Substitutions in a nanobody against an HNH endonuclease domain-containing protein

The target is an HNH endonuclease domain-containing protein from Coprobacillaceae.

Target sequence: MQEGKIIDFYTGDILEQNDISLDHVIPWSFMYSDDIWNLVITSKSVNSKKSNSIPSEETIKKLEIRNKELLDILKEGNKYYQELKLAIKNDYVQKFYISYKL

Starting nanobody, numbered sequentially rather than by an antibody scheme: QWQLVESGGGLVQAGGSLRLSCTASGFPISLVLVAWYRQTAGNEREWVAFISTSGSTDYAKSVKGRFTISRDNAKNTVYLQMNSLKPEDTAVYYCATILRGSVLGTEPAYWGQGTPVTVSS

Here is the predicted structure of the unmutated complex.
Amino acid sequence: MQEGKIIDFYTGDILEQNDISLDHVIPWSFMYSDDIWNLVITSKSVNSKKSNSIPSEETIKKLEIRNKELLDILKEGNKYYQELKLAIKNDYVQKFYISYKL
Amino acid sequence: QWQLVESGGGLVQAGGSLRLSCTASGFPISLVLVAWYRQTAGNEREWVAFISTSGSTDYAKSVKGRFTISRDNAKNTVYLQMNSLKPEDTAVYYCATILRGSVLGTEPAYWGQGTPVTVSS
Repeated sequence: MQEGKIIDFYTGDILEQNDISLDHVIPWSFMYSDDIWNLVITSKSVNSKKSNSIPSEETIKKLEIRNKELLDILKEGNKYYQELKLAIKNDYVQKFYISYKL
Repeated sequence: QWQLVESGGGLVQAGGSLRLSCTASGFPISLVLVAWYRQTAGNEREWVAFISTSGSTDYAKSVKGRFTISRDNAKNTVYLQMNSLKPEDTAVYYCATILRGSVLGTEPAYWGQGTPVTVSS
């Protein structure tokens, strides 16, 4: 049963509630923003281990998929809906990822 | 565009077996989490089985030991092998992607169209 479980963005494993951490996939030190299209839930240990490393191409594809899935769950009345829709339409994940790697 | 298409449903006698397929198009199945749900007439959809990206599986109590979920990334497909079927397994079966890394928890995001299964006594 999948009731009330939260799944780690990076590992796909089920998280304990007291081990939840919020992470910028493209690091905050580059983005200088807390936009939802770049924010994921992971464990505190995975977050620590990741640090400011360059995300893999696979991680970036996972983030793109997560954003499309999240938009389908959100309703137009949600305050993050338009931000997320615009980020997907304009391909922000790939655009900022390419910029970050330069 | 993203699609999930279920297949393999049909009519089977009690004690029989069916294998359901869930094929993704537009994205790699390896990058999503997949679950099977089922819905009987007049009821809400209920979770049946889950497979993680690491291959770990979990099952509803009512099907554990009889149903097996598996993934074939090369075919972009997730399977549900249903053995020892009972009339109470009669339902429309849906595959769905499970949201990864969100505050919304494990809610399904994308659903297939469903494939009906009827188990006659």

All structures and binding effects here are computed, not measured.

1. Binder Asp58, in CDR2, forms a salt bridge with target Lys5. True or false: p.Asp58Glu would outperform the starting design in binding the target. Prediction: False, the two would tie. Glu58 keeps the bridge, so preserving the charge probably explains the tie. The starting design remains the incumbent, the best so far and the basis of each mutant until displaced.

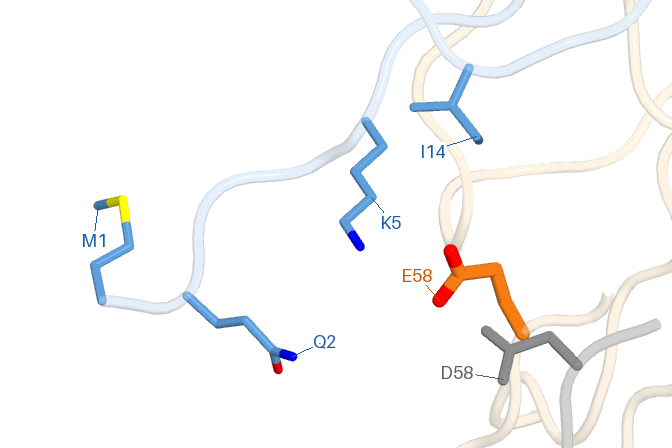
The p.Asp58Glu site, with the old side chain gray, the new one orange, and target Met1, Gln2, Lys5 and Ile14 blue. The close-ups each come from a single predicted structure, whose polar contacts are dashed; a bond that most other predictions lack is treated as absent in the text.

2. Binder Leu31 rests on target Glu58, Lys61, Lys62 and Ile65, Leu99 on target Arg66, Glu69, Leu70 and Ile73, and Arg100 on target Phe9 and Lys62. Would p.Leu31Tyr + p.Leu99Trp + p.Arg100Gln bind any differently from the incumbent? Prediction: Yes, more weakly. No reliable structure emerges. Larger rings may crowd the target's helix, but no single substitution can be blamed.

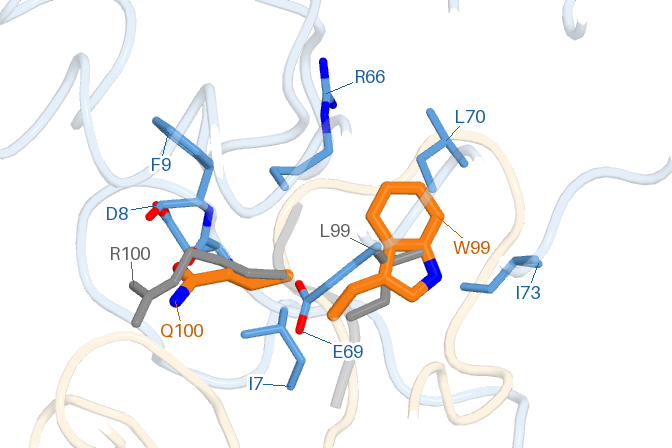
Substitutions p.Arg100Gln + p.Leu99Trp beside target Phe9, Arg66, Glu69 and Leu70.

3. In CDR3, the backbone of binder Gly101 hydrogen-bonds to target Ile7, Ile41 and Arg66. Compare p.Gly101Tyr with the incumbent: which binds more tightly? Prediction: The incumbent does. The mutant's placement is uncertain, but such a close backbone approach probably leaves no room for a ring.

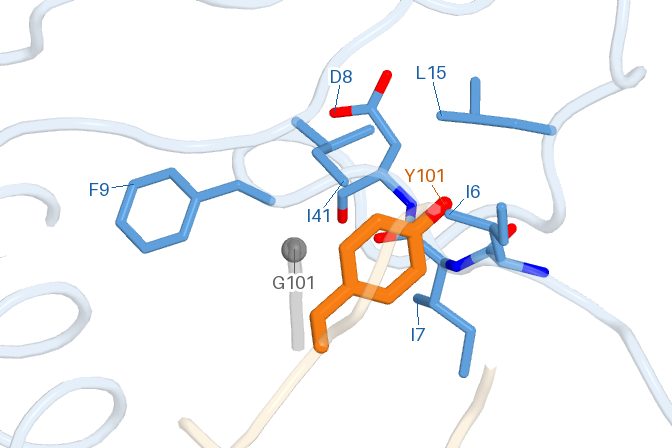
Mutant p.Gly101Tyr overlaid on the incumbent's pose, with target Ile7, Phe9 and Ile41.

4. Binder Phe50, in CDR2, lies against target Gln2 and Ile7. True or false: p.Phe50Leu would bind better than the incumbent. Prediction: False, it would underperform. Its contacts cannot be assigned with confidence. Leucine is still hydrophobic, so the ring's size or flat shape may matter.

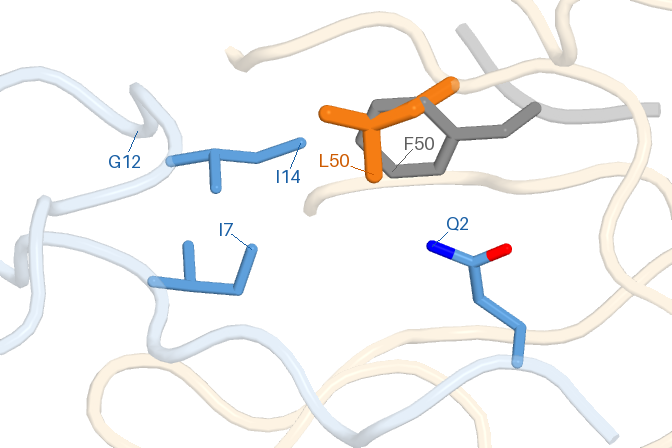
The p.Phe50Leu site with target Gln2, Ile7 and Ile14.

5. Binder Asp58 pairs with target Lys5, Arg100 hydrogen-bonds to the backbone of target Phe9, and Ala109 touches target Glu69 and Ile73. Would p.Asp58Leu + p.Arg100Tyr + p.Ala109Met change the incumbent's binding? Prediction: Yes, it would weaken. Lost polar contacts or added bulk could be responsible, though no dependable structure distinguishes them.

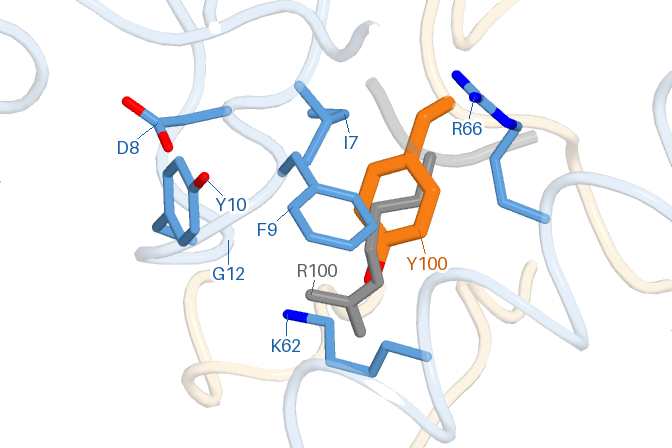
Substitution p.Arg100Tyr near target Phe9, Lys62 and Arg66.

6. Binder Gly101 meets target Ile7 and Ile41 backbone to backbone. Which binds more tightly, p.Gly101Thr or the incumbent? Prediction: The incumbent. The mutant's geometry is unresolved. Since threonine loses as tyrosine does, even a modest side chain may not fit, or the loop may need glycine's flexibility.

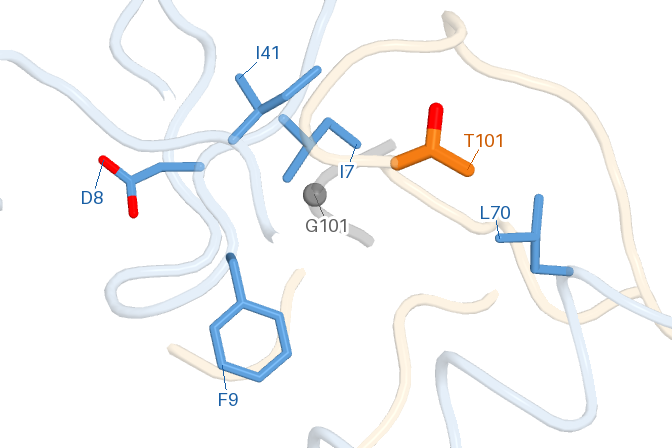
Mutant p.Gly101Thr laid onto the incumbent's pose, with target Ile7, Ile41 and Leu70.

7. Binder Ser102, in CDR3, only grazes target Ile6, Ile41 and Leu70. True or false: p.Ser102Tyr would outperform the incumbent. Prediction: False, it would bind less well. The model cannot place it reliably. Despite the hydrophobic neighbors, the space may be too small for tyrosine.

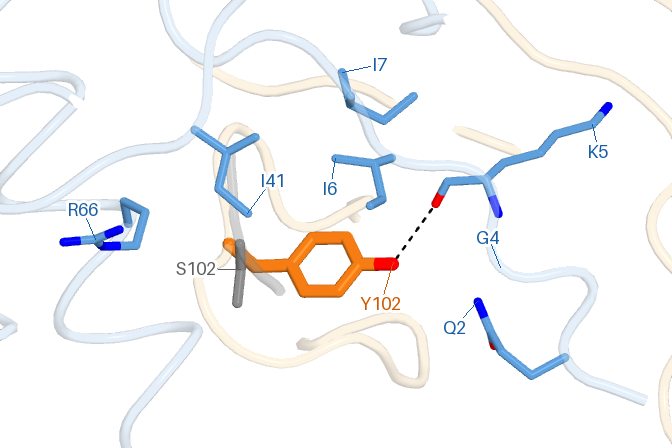
The p.Ser102Tyr site with target Ile6, Ile41 and Arg66.

8. Binder Thr53, in CDR2, hydrogen-bonds to the backbone of target Thr11. Would p.Thr53Tyr bind any differently from the incumbent? Prediction: Yes, far more strongly, and it becomes the incumbent. Tyr53 lies across target Tyr10, Thr11, Gly12 and Lys62, probably burying more surface than threonine can. Elsewhere, binder Arg100 trades its hydrogen bond to target Phe9 for a salt bridge with Glu69, which may also help, while binder Asp58 loses its bridge.

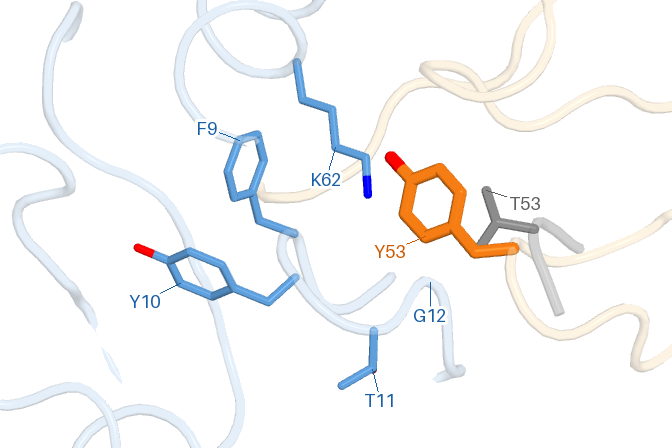
Substitution p.Thr53Tyr beside target Tyr10, Thr11, Gly12 and Lys62.

9. Binder Leu33, in CDR1, contacts target Ile7 and Gly12. Compare p.Leu33Tyr with the incumbent: which binds more tightly? Prediction: The incumbent, by a wide margin. The new contacts are uncertain, but a larger, more polar side chain may disrupt a snug hydrophobic fit.

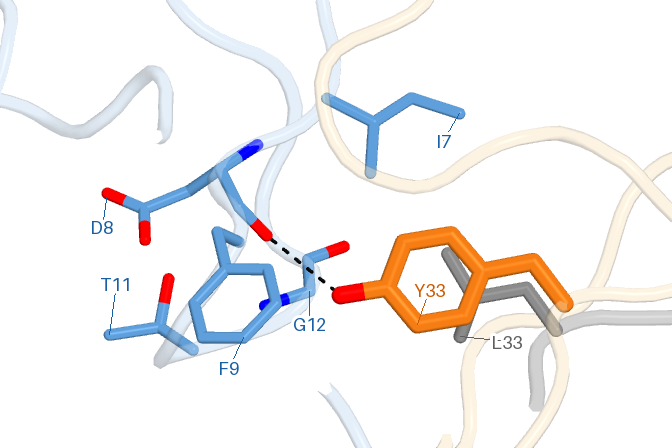
The p.Leu33Tyr site with target Ile7, Phe9 and Gly12.

10. Binder Thr106, in CDR3, hydrogen-bonds to the target backbone at Gln2, Gly4 and Lys5 and touches Ile7. True or false: p.Thr106Asp would outperform the incumbent. Prediction: False, it would fall far short. Asp106 merely brushes target Gly4, Lys5 and Ile6. Losing hold of this N-terminal stretch seems to outweigh contacts gained elsewhere.

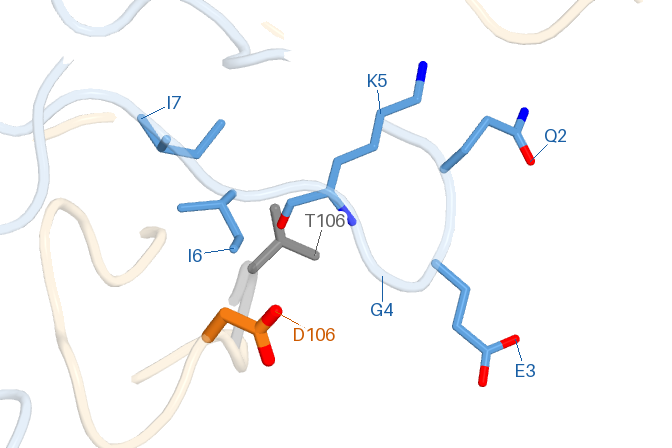
Substitution p.Thr106Asp alongside target Gln2, Gly4, Lys5 and Ile7.

11. Binder Leu104, in CDR3, has only glancing contact with target Leu70, Ile73 and Leu74. Would p.Leu104Pro bind any differently from the incumbent? Prediction: Yes, more strongly, so Pro104 is carried forward with Tyr53. Proline settles against target Ile73, and binder Val103 shifts from target Ile41 to Ile6. The rigid ring may steady the loop in a suitable shape.

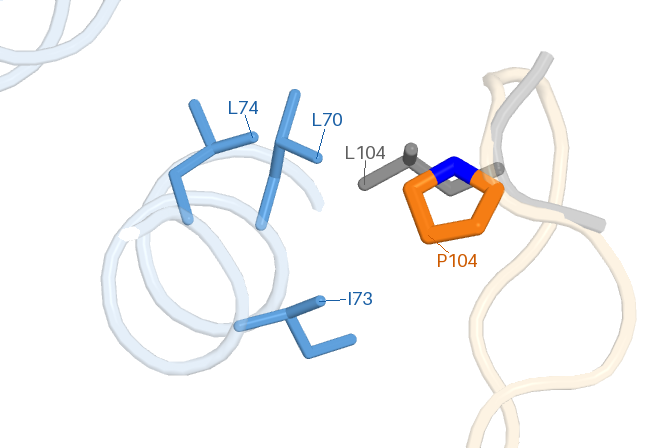
The p.Leu104Pro site with target Leu70, Ile73 and Leu74.

12. Binder Thr97, at the base of CDR3, hydrogen-bonds to target Glu69. Compare p.Thr97Lys with the incumbent: which binds more tightly? Prediction: The incumbent, by far. Lysine could in principle pair with glutamate, but no trustworthy complex results. It may be too long for this spot.

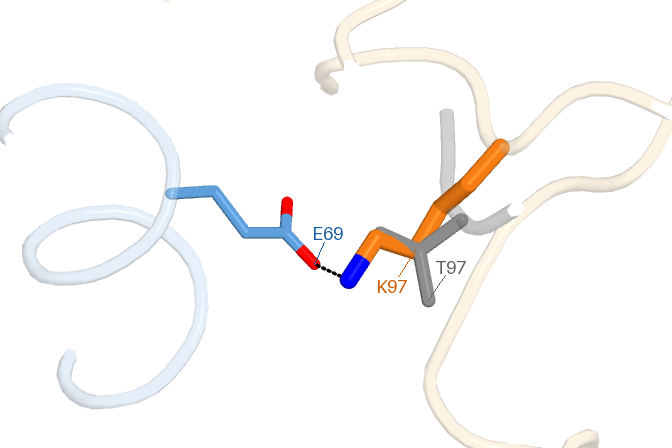
Substitution p.Thr97Lys with target Glu69.

13. Substitution p.Thr97Arg replaces the same hydrogen-bond partner of target Glu69. True or false: this mutant would outperform the incumbent. Prediction: False, it would bind far more weakly. Its arrangement is also unclear. Together, the lysine and arginine results suggest that compact size matters more here than complementary charge.

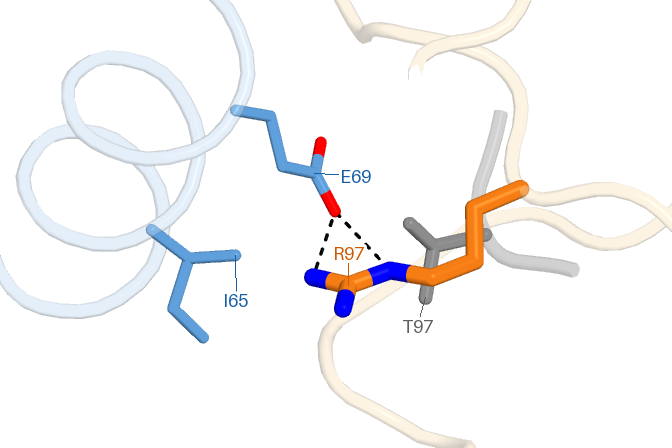
Substitution p.Thr97Arg with target Ile65 and Glu69.

14. Binder Leu31 rests on the target helix around Lys62, Leu33 touches target Ile7 and Gly12, and Thr106 hydrogen-bonds to target Gly4 and Lys5. Would p.Leu31Tyr + p.Leu33Asn + p.Thr106Asp bind any differently from the incumbent? Prediction: Yes, far more weakly. No convincing binding mode appears. Asp106 has already lost on its own, and Asn33 may sacrifice hydrophobic contact, but their shares cannot be separated.

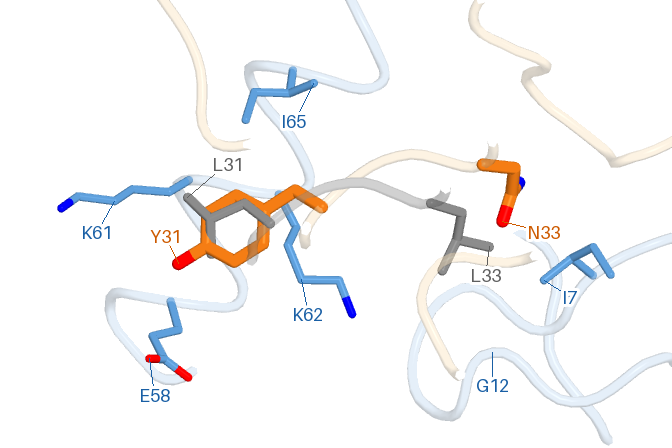
Substitutions p.Leu31Tyr + p.Leu33Asn near target Ile7, Gly12, Lys62 and Ile65.

15. Binder Asp58 now hydrogen-bonds to the backbone of target Met1, Ser102 touches target Leu70, and Thr106 contacts target Met1, Gly4, Lys5 and Ile7. Which binds more tightly, p.Asp58Met + p.Ser102Thr + p.Thr106Asp or the incumbent? Prediction: The mutant, which becomes the incumbent. Met58 reaches target Ile14, Thr102 stays against target Leu70, and Asp106 hydrogen-bonds along the target backbone from Met1 to Lys5. Hydrophobic contact and this network may both help, though no substitution earns sole credit. Given its earlier losses, Asp106 apparently depends on its companions.

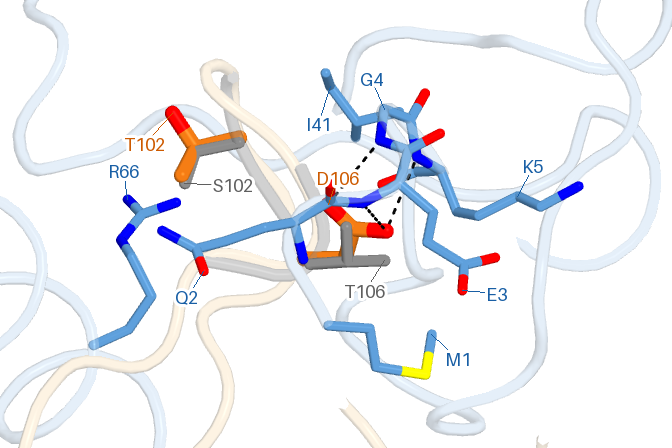
Substitutions p.Thr106Asp + p.Ser102Thr with target Met1 through Lys5, Ile41 and Arg66.

16. Binder Ser52 skims target Gly12 and Asp13, Arg100 pairs with target Glu69, and Gly101 hydrogen-bonds to target Ile7, Ile41 and Arg66. True or false: p.Ser52Tyr + p.Arg100Ser + p.Gly101Asp would outperform the incumbent. Prediction: False, it would do far worse. The complex cannot be modelled confidently. Losing the salt bridge and crowding the glycine site are plausible causes, neither isolated here.

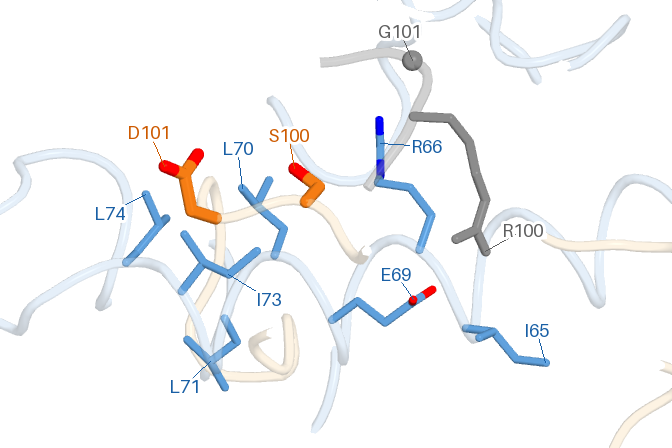
Substitutions p.Arg100Ser + p.Gly101Asp overlaid on the incumbent's pose, with target Arg66, Glu69 and Leu70.

The best design overall carries p.Thr53Tyr + p.Asp58Met + p.Ser102Thr + p.Leu104Pro + p.Thr106Asp. Its interface is confidently modelled, and it is predicted to bind far better than the start.

Final sequence: QWQLVESGGGLVQAGGSLRLSCTASGFPISLVLVAWYRQTAGNEREWVAFISYSGSTMYAKSVKGRFTISRDNAKNTVYLQMNSLKPEDTAVYYCATILRGTVPGDEPAYWGQGTPVTVSS

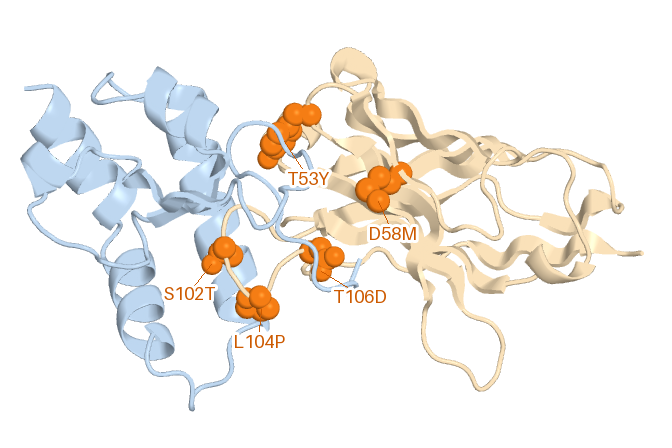
The whole final complex, with the target pale blue, the binder pale orange and the substituted side chains as orange spheres.

The predictions favor a binder whose CDR3 engages both the target's N-terminal backbone and its helix around Glu69. In that loop they favor compact, polar Thr97, glycine at 101, a small residue at 102 and proline at 104. Hydrophobic Leu99 and salt-bridging Arg100 also carry contacts, though neither is tested alone. Outside CDR3, they favor binder Tyr53 over the target's Tyr10 to Gly12 loop, with hydrophobic Leu31, Leu33 and Phe50 retained. Binder Asp106 is favored only alongside Met58 and Thr102, in a design that already has Pro104. They disfavor long basic residues at binder position 97, tyrosine at 33 or 102, leucine at 50, and every tested replacement of Gly101.